The target was a helix-turn-helix domain-containing protein from Bacillota.

Target sequence: MKSIKVMLKPNNKQKTKLFLYANTARFAYNWTIAKQQENFQNSGKFINDSILRKQFTQMKKLDEFNWLNNVSNNVTKQAIKDAC

Starting nanobody, numbered sequentially along the chain: QVQLVESGGGLVQPGGSLRLSCAASGSNFRNSEMGWYRQAPGKQRELVAHIFSTGLTNYADSVKGRFTISRDNAKNTVYLQMNSLKPEDTAVYYCNELRFPEGESDDDVPPPESSWGQGTQVTVSS

The two are predicted to dock like this:
Amino acid sequence: MKSIKVMLKPNNKQKTKLFLYANTARFAYNWTIAKQQENFQNSGKFINDSILRKQFTQMKKLDEFNWLNNVSNNVTKQAIKDAC
Amino acid sequence: QVQLVESGGGLVQPGGSLRLSCAASGSNFRNSEMGWYRQAPGKQRELVAHIFSTGLTNYADSVKGRFTISRDNAKNTVYLQMNSLKPEDTAVYYCNELRFPEGESDDDVPPPESSWGQGTQVTVSS
Repeated sequence: MKSIKVMLKPNNKQKTKLFLYANTARFAYNWTIAKQQENFQNSGKFINDSILRKQFTQMKKLDEFNWLNNVSNNVTKQAIKDAC
Repeated sequence: QVQLVESGGGLVQPGGSLRLSCAASGSNFRNSEMGWYRQAPGKQRELVAHIFSTGLTNYADSVKGRFTISRDNAKNTVYLQMNSLKPEDTAVYYCNELRFPEGESDDDVPPPESSWGQGTQVTVSS
């Protein structure tokens, strides 16, 4: 009787948005892993995720990383927390 | 002063392959994040591929499965292997290096430093 609209078969606009979210979260996660490995190699310890979030925010201000601003800050914040 | 020199661009037919190189000098390449961006006429510059200091990678969906980014820390060089090239891949390709300041406190987090190469033209045309 009724159709339930589900994101499992998105249209082209929805597909673009889902890929952007996934790519942004993956980038933030991989970035955090790389930074923490560098921090551990350089000082023997990991740094707080709040510092990493501030560094990520500064990176998003660069023109080449502006695409990271196309999703909610909560998406990237959660990815950074998850990597820590 | 960081200098980035791209090479390997050219004219190629659809379905062909090219390998771009970007040699970096004057940087701590091992700890740098490297990337390839492209800009077609009348369009904004877009990310193609990014490689972290760990070797982890990120790709634009439009190139995933066709392009591969890699790095050789001994040669301070990042590569972009481009296979199955399409006319829509036509653009100037730019190498990018991103460096983060070390030991930052929570009170004052400066922006990272970014460097760009001059670009290399890739043209895919029959």

All structures and binding effects described here were computed predictions, not measurements.

The first trial made the mutation H50L in the binder's CDR2. The starting design had no reliable placement on the target, so His50 had no assignable contacts. H50L shifted predicted binding unfavorably. The leucine variant could not be placed reliably either, which left the result unexplained.

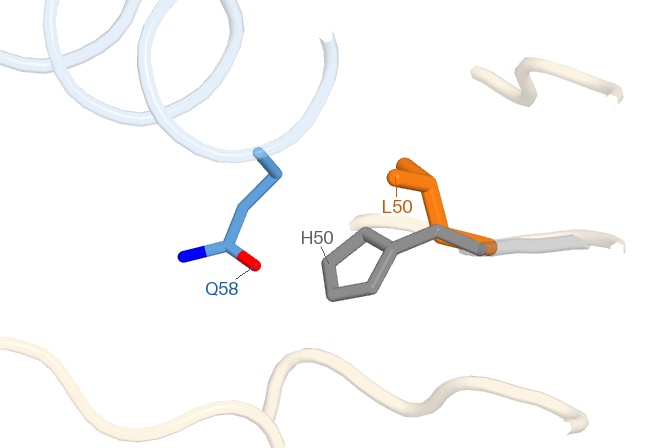
H50L near target Gln58, with the old binder laid onto the new pose, the old side chain gray, the new one orange and target residues blue. Here and below, any dashes link polar atoms that lie close in one sampled model; the text follows the consensus of the predictions, so the two can differ.

Next, F100Y added a hydroxyl to Phe100 in CDR3, whose partners were likewise unknown. Scored against the target, the variant showed a predicted loss in affinity. Its position remained too uncertain to say what the hydroxyl met.

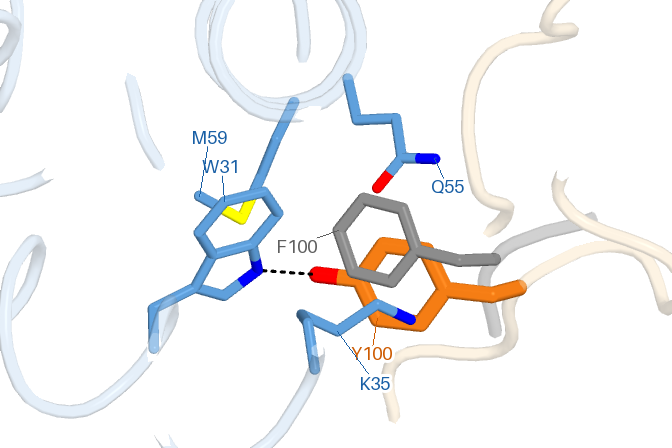
F100Y with target Trp31, Lys35, Gln55 and Met59.

E102L replaced acidic Glu102 in CDR3, also without known contacts, with a hydrophobic side chain. Introducing it brought a decline in computed binding. No dependable binding geometry emerged to suggest a reason.

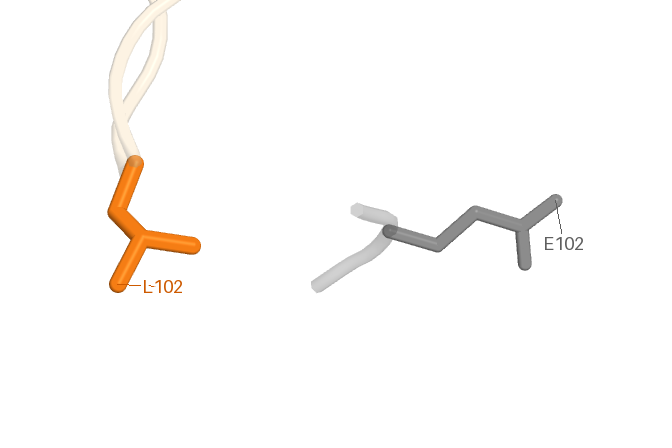
E102L, with the old binder laid onto the new pose and no target residue close enough to draw.

E33N exchanged Glu33 in CDR1, whose contacts were still undefined, for a shorter, neutral amide. The variant's modelled engagement with the target likely faded. It too lacked a settled pose, and the starting sequence remained the working design.

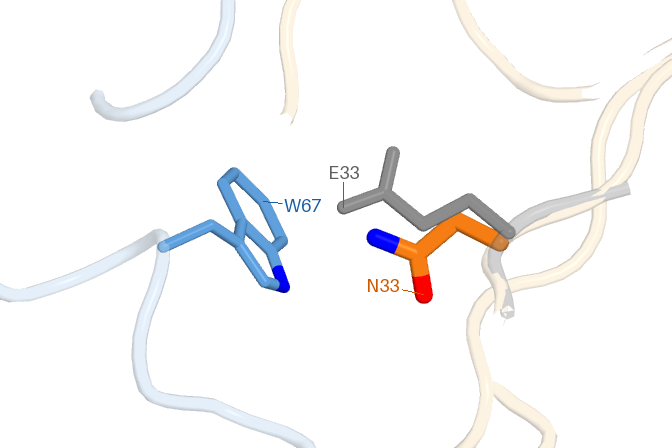
E33N near target Trp67, with the old binder laid onto the new pose.

N96H put an imidazole ring at the base of CDR3, where Asn96 had no established partner. In the working design, it shifted predicted binding favorably by a large margin. The binder now took a defined pose, with its His96 hydrogen bonding to target Glu64 and resting against both Glu64 and Phe65. Histidine can donate a hydrogen bond while offering a flat ring, which plausibly suited this acidic and aromatic pair in a target loop. N96H was carried forward.

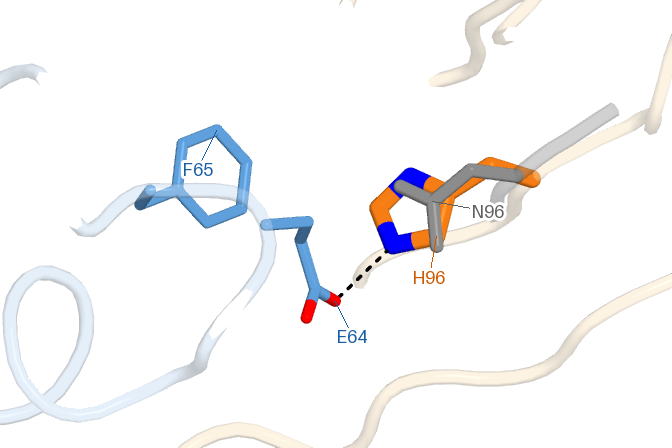
N96H with target Glu64 and Phe65.

N31E+S53R changed two binder residues that touched target Glu38: Asn31 in CDR1, and Ser53 in CDR2, which also hydrogen bonded to it. The pair gave a predicted loss in affinity. Arg53 formed a salt bridge with Glu38, but Glu31 had no steady contact. Binder Glu33 also lost its hydrogen bond to target Trp31 and came close to the like charge of Glu38. These costs may have outweighed the salt bridge, though neither mutation could be blamed alone.

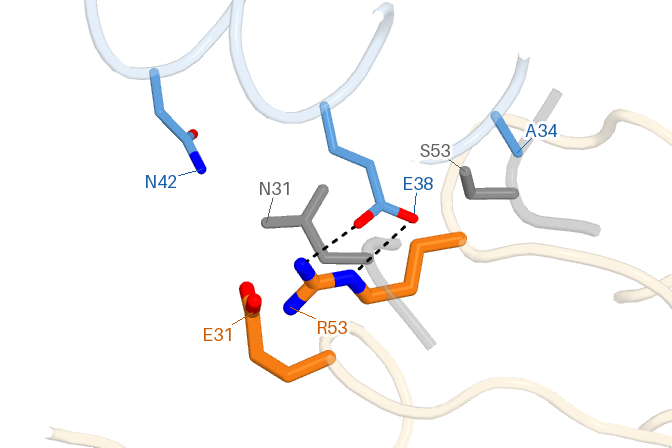
N31E+S53R with target Ala34, Glu38 and Asn42.

L56V+E113K shortened CDR2's Leu56, which lay against target Asn30 and Ile33, and reversed the charge of CDR3's Glu113, which had no lasting contact. Introducing them brought no clear shift in computed binding, and neither was kept. Val56 still reached Asn30 but not Ile33, and Lys113 found no partner. Binder Asn58 lost a hydrogen bond to Asn30, apparently at little cost.

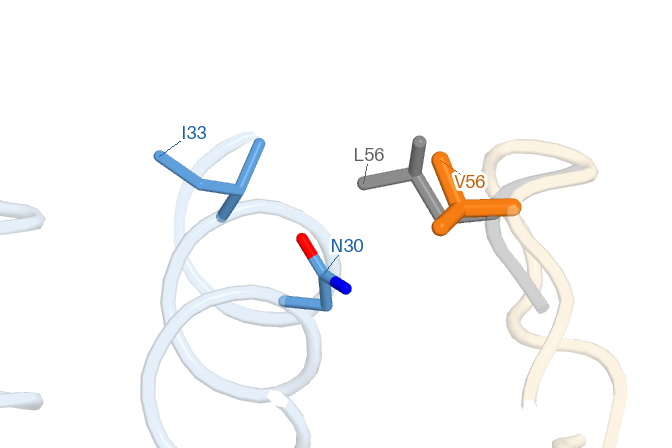
L56V with target Asn30 and Ile33.

T54W enlarged Thr54 in CDR2, which nestled against Ile33, Ala34 and Gln37 on a target helix. The variant's predicted engagement faded sharply. The binder no longer had a reliable pose, suggesting that an indole was too bulky for a spot so close to the helix.

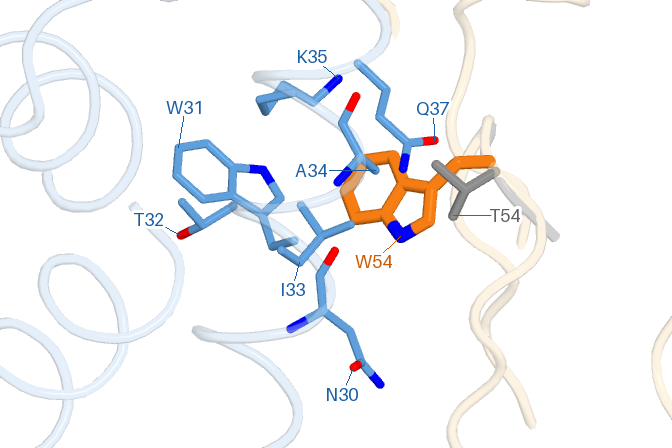
T54W laid onto the earlier design's pose, with target residues including Ile33, Ala34 and Gln37.

L56V was then tried alone, trimming the binder leucine that touched target Asn30 and Ile33. It left predicted binding about where it was and was not adopted. The Ile33 contact and the hydrogen bond from binder Asn58 disappeared again, while binder Ser114 picked up target Leu62. Leucine's extra reach seemed to matter little.

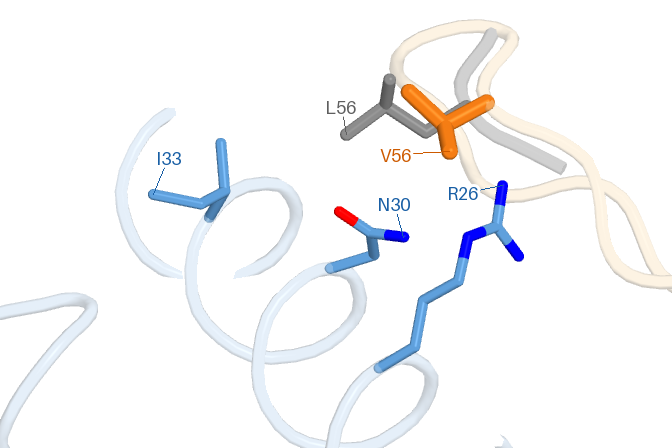
L56V with target Arg26, Asn30 and Ile33.

F52R+V109Q made two hydrophobic binder residues polar. Phe52 in CDR2 had lain among target Phe27, Asn30, Trp31 and Ala34, and Val109 in CDR3 against target Lys54 and Gln55. The variant showed a large predicted loss in affinity. It could not be placed with confidence. Putting a charge into the largely nonpolar patch around Phe52 was a plausible cause, but the trial did not separate the two mutations.

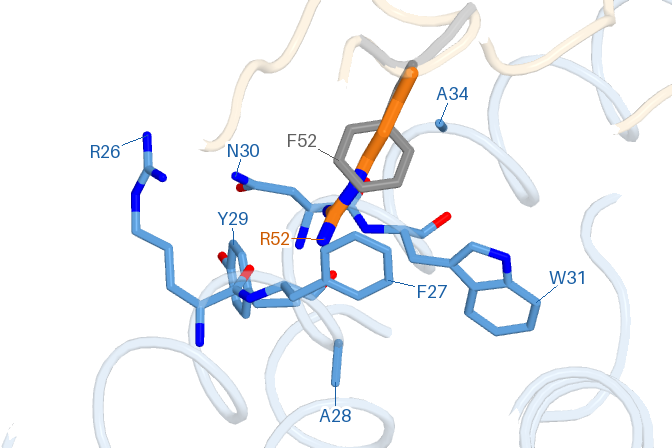
F52R laid onto the earlier design's pose, with target residues including Phe27, Asn30, Trp31 and Ala34.

E113K by itself reversed the charge of binder Glu113, which had no steady partner. The result was essentially no shift in computed binding, and it was not retained. Lys113 made no lasting contact either, and contacts elsewhere were both gained and lost. The side chain probably lay outside the interface.

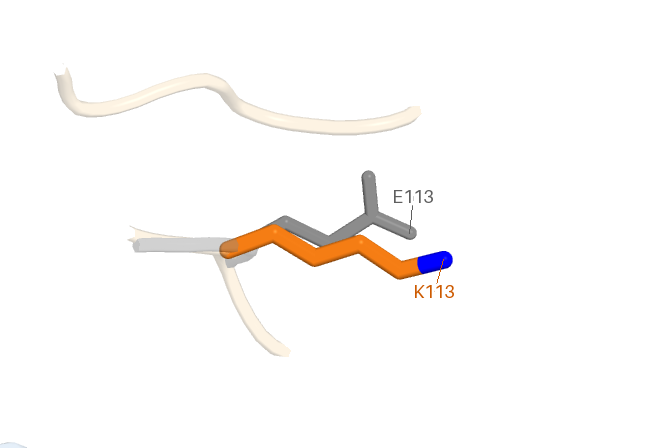
E113K, with no target residue close enough to draw.

E33L removed the charge of binder Glu33, which hydrogen bonded to target Trp31 and formed a salt bridge with target Lys35. The variant's modelled engagement likely intensified. Leu33 settled against target Phe27 and Phe65, and binder Tyr37 gained a hydrogen bond to the backbone of target Glu64. Covering two aromatic rings was probably worth more than polar bonds that required stripping water from a carboxylate. The earlier E33N hinted that removing the charge was not enough, although it predated a defined pose. E33L joined N96H in the working design.

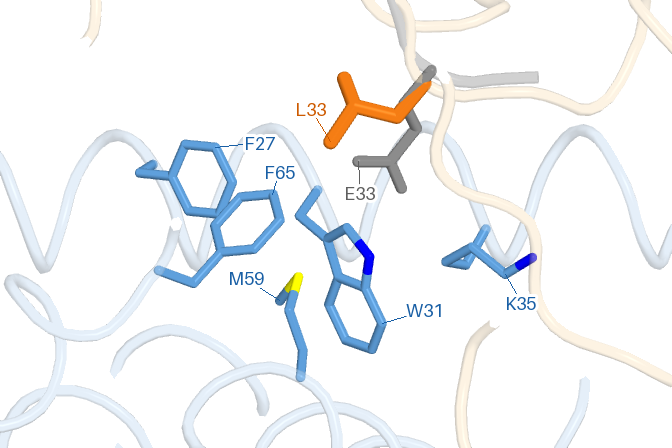
E33L with target Phe27, Trp31, Lys35, Met59 and Phe65.

S53Y placed a large aromatic residue where binder Ser53 hydrogen bonded to target Glu38. In the working design, it caused a large unfavorable shift in predicted binding. Tyr53 only grazed Glu38, probably because its hydroxyl sat too far out to replace serine's. Binder Thr57 also lost its backbone hydrogen bond to target Arg26, and binder Lys64 approached that arginine's like charge.

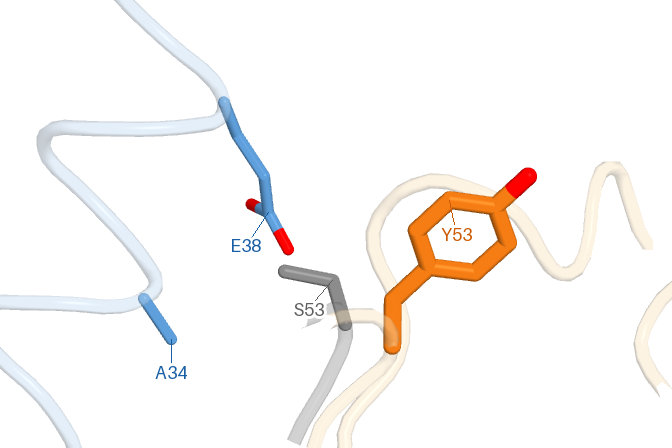
S53Y with target Ala34 and Glu38.

V109D+P112W altered CDR3, where Val109 touched target Lys54 and Gln55, and Pro112 touched target Gln58 and Leu62. Against the target, the variant had a computed loss in affinity. The binder adopted a different pose, with Asp109 forming a salt bridge to target Lys61 and Trp112 leaning on the same lysine. This apparently did not make up for the original packing, though either mutation could have driven the change.

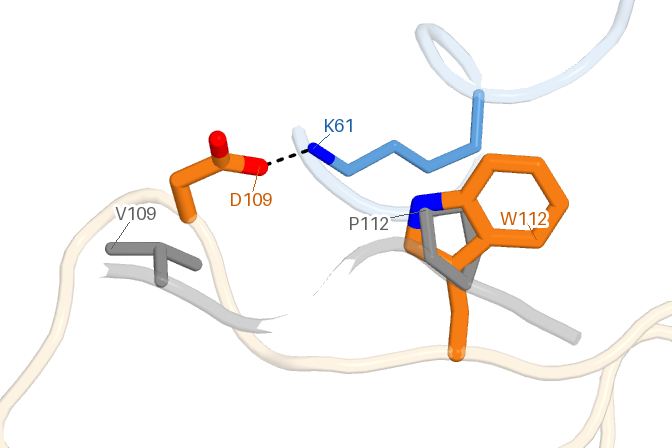
V109D+P112W near target Lys61, with the old binder laid onto the new pose.

T54L returned to binder Thr54 and its contacts with target Ile33, Ala34 and Gln37. Introducing leucine produced a decline in predicted binding. Leu54 kept only Gln37, and the backbone bond from binder Thr57 to target Arg26 was lost. Together with the larger drop for tryptophan, this suggested that the site needed a small side chain.

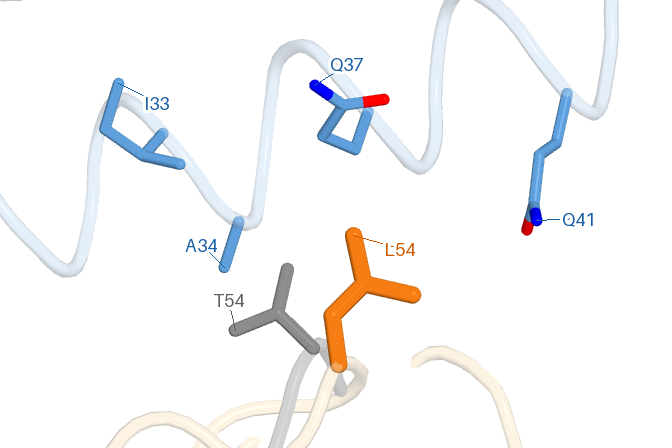
T54L with target Ile33, Ala34, Gln37 and Gln41.

S32N+V109P changed CDR1's Ser32, which just brushed target Glu38, and CDR3's Val109, which rested on target Lys54 and Gln55. The variant's computed engagement likely weakened. Asn32 remained marginal, while Pro109 kept both contacts and added a backbone hydrogen bond to target Gln58. The contacts did not explain the result.

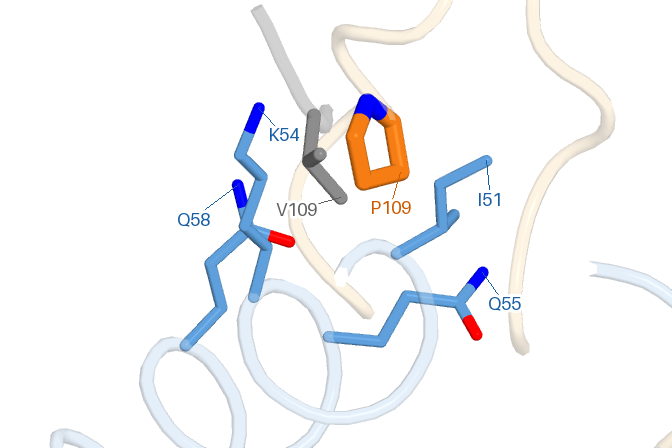
V109P with target Ile51, Lys54, Gln55 and Gln58.

S53R+L56V replaced binder Ser53, the hydrogen bond partner of target Glu38, and binder Leu56, which now touched only target Asn30. The pair left predicted binding roughly where it was and was not kept. Val56 held on to Asn30, while Arg53 lay along target Ala34, Gln37 and Glu38 and hydrogen bonded to Gln37 and Gln41. Unlike tyrosine, flexible arginine seemed able to find substitute polar bonds, although neither trial containing it came out ahead.

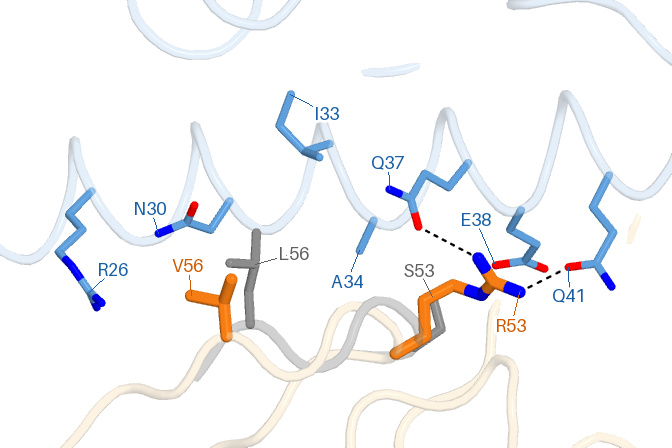
S53R+L56V with target residues including Asn30, Ala34, Gln37, Glu38 and Gln41.

S32T added a methyl group to binder Ser32, which was only in glancing contact with target Glu38. The variant showed no appreciable change in predicted affinity and was set aside. Thr32 stayed just as peripheral. Binder Thr57 lost its bond to target Arg26 and binder Lys64 moved near that arginine, so the same two changes probably did not account for the drop with S53Y.

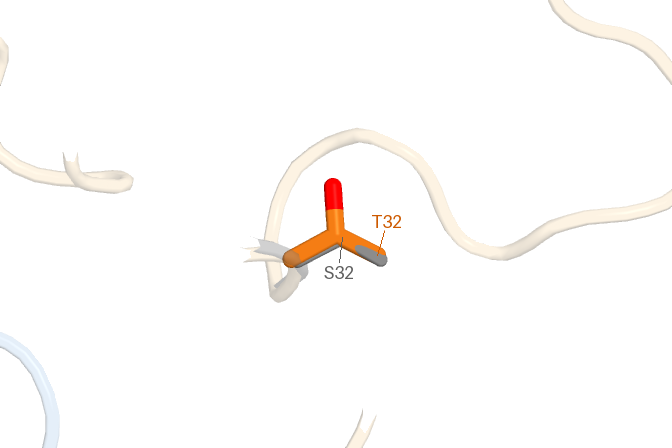
S32T, with no target residue close enough to draw.

L56K+S114V changed binder Leu56, beside target Asn30, and CDR3's Ser114, which hydrogen bonded to target Glu64. Introducing them gave an improvement in predicted binding. Lys56 kept the Asn30 contact, and Val114 traded the hydrogen bond for packing against target Leu62. Binder Tyr37 lost its bond to the Glu64 backbone, and binder Asn58 its contact with target Phe27. The new hydrophobic contact may have helped, but neither mutation was tested alone. Both were carried forward.

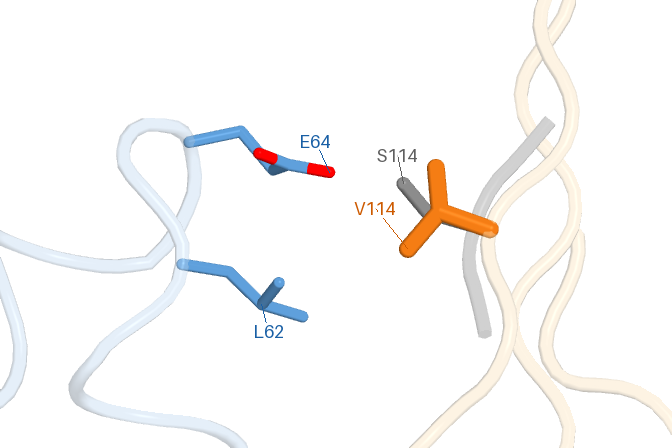
S114V with target Leu62 and Glu64.

The best design overall carried E33L+L56K+N96H+S114V: QVQLVESGGGLVQPGGSLRLSCAASGSNFRNSLMGWYRQAPGKQRELVAHIFSTGKTNYADSVKGRFTISRDNAKNTVYLQMNSLKPEDTAVYYCHELRFPEGESDDDVPPPEVSWGQGTQVTVSS

It was predicted to bind far better than the starting nanobody, with moderate confidence in the modelled interface.

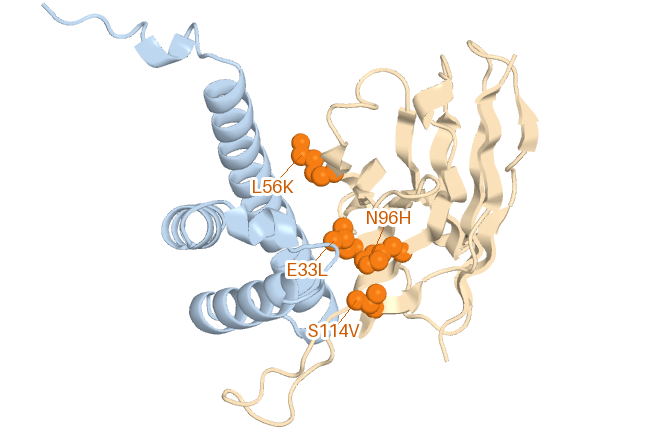
The whole final complex, with the target pale blue, the binder pale orange and the side chains that differ from the start as orange spheres.

For this target, the predictions favored hydrophobic and aromatic side chains over the patch formed by its Phe27, Trp31, Met59 and Phe65. Binder Leu33, His50, Phe52, Leu98 and Phe100 supplied that cover, and leucine at position 33 was preferred even to a glutamate with a salt bridge. The largest predicted gain came from binder His96, which combined a hydrogen bond to target Glu64 with ring packing on Phe65.

Along the target helix from Ile33 to Glu38, the predictions favored small CDR2 residues: Ser53 to hydrogen bond with Glu38, and Thr54 to fit close to the helix. In CDR3, compact nonpolar Val109, Pro112 and Val114 followed the target from Lys54 to Leu62, with Val114 supported only in combination with Lys56. Binder positions 56 and 113 tolerated change. The predictions argued against bulk at binder position 54 and tyrosine at 53, and, on the weaker evidence of paired mutations, against a charge at 52 or replacing Val109.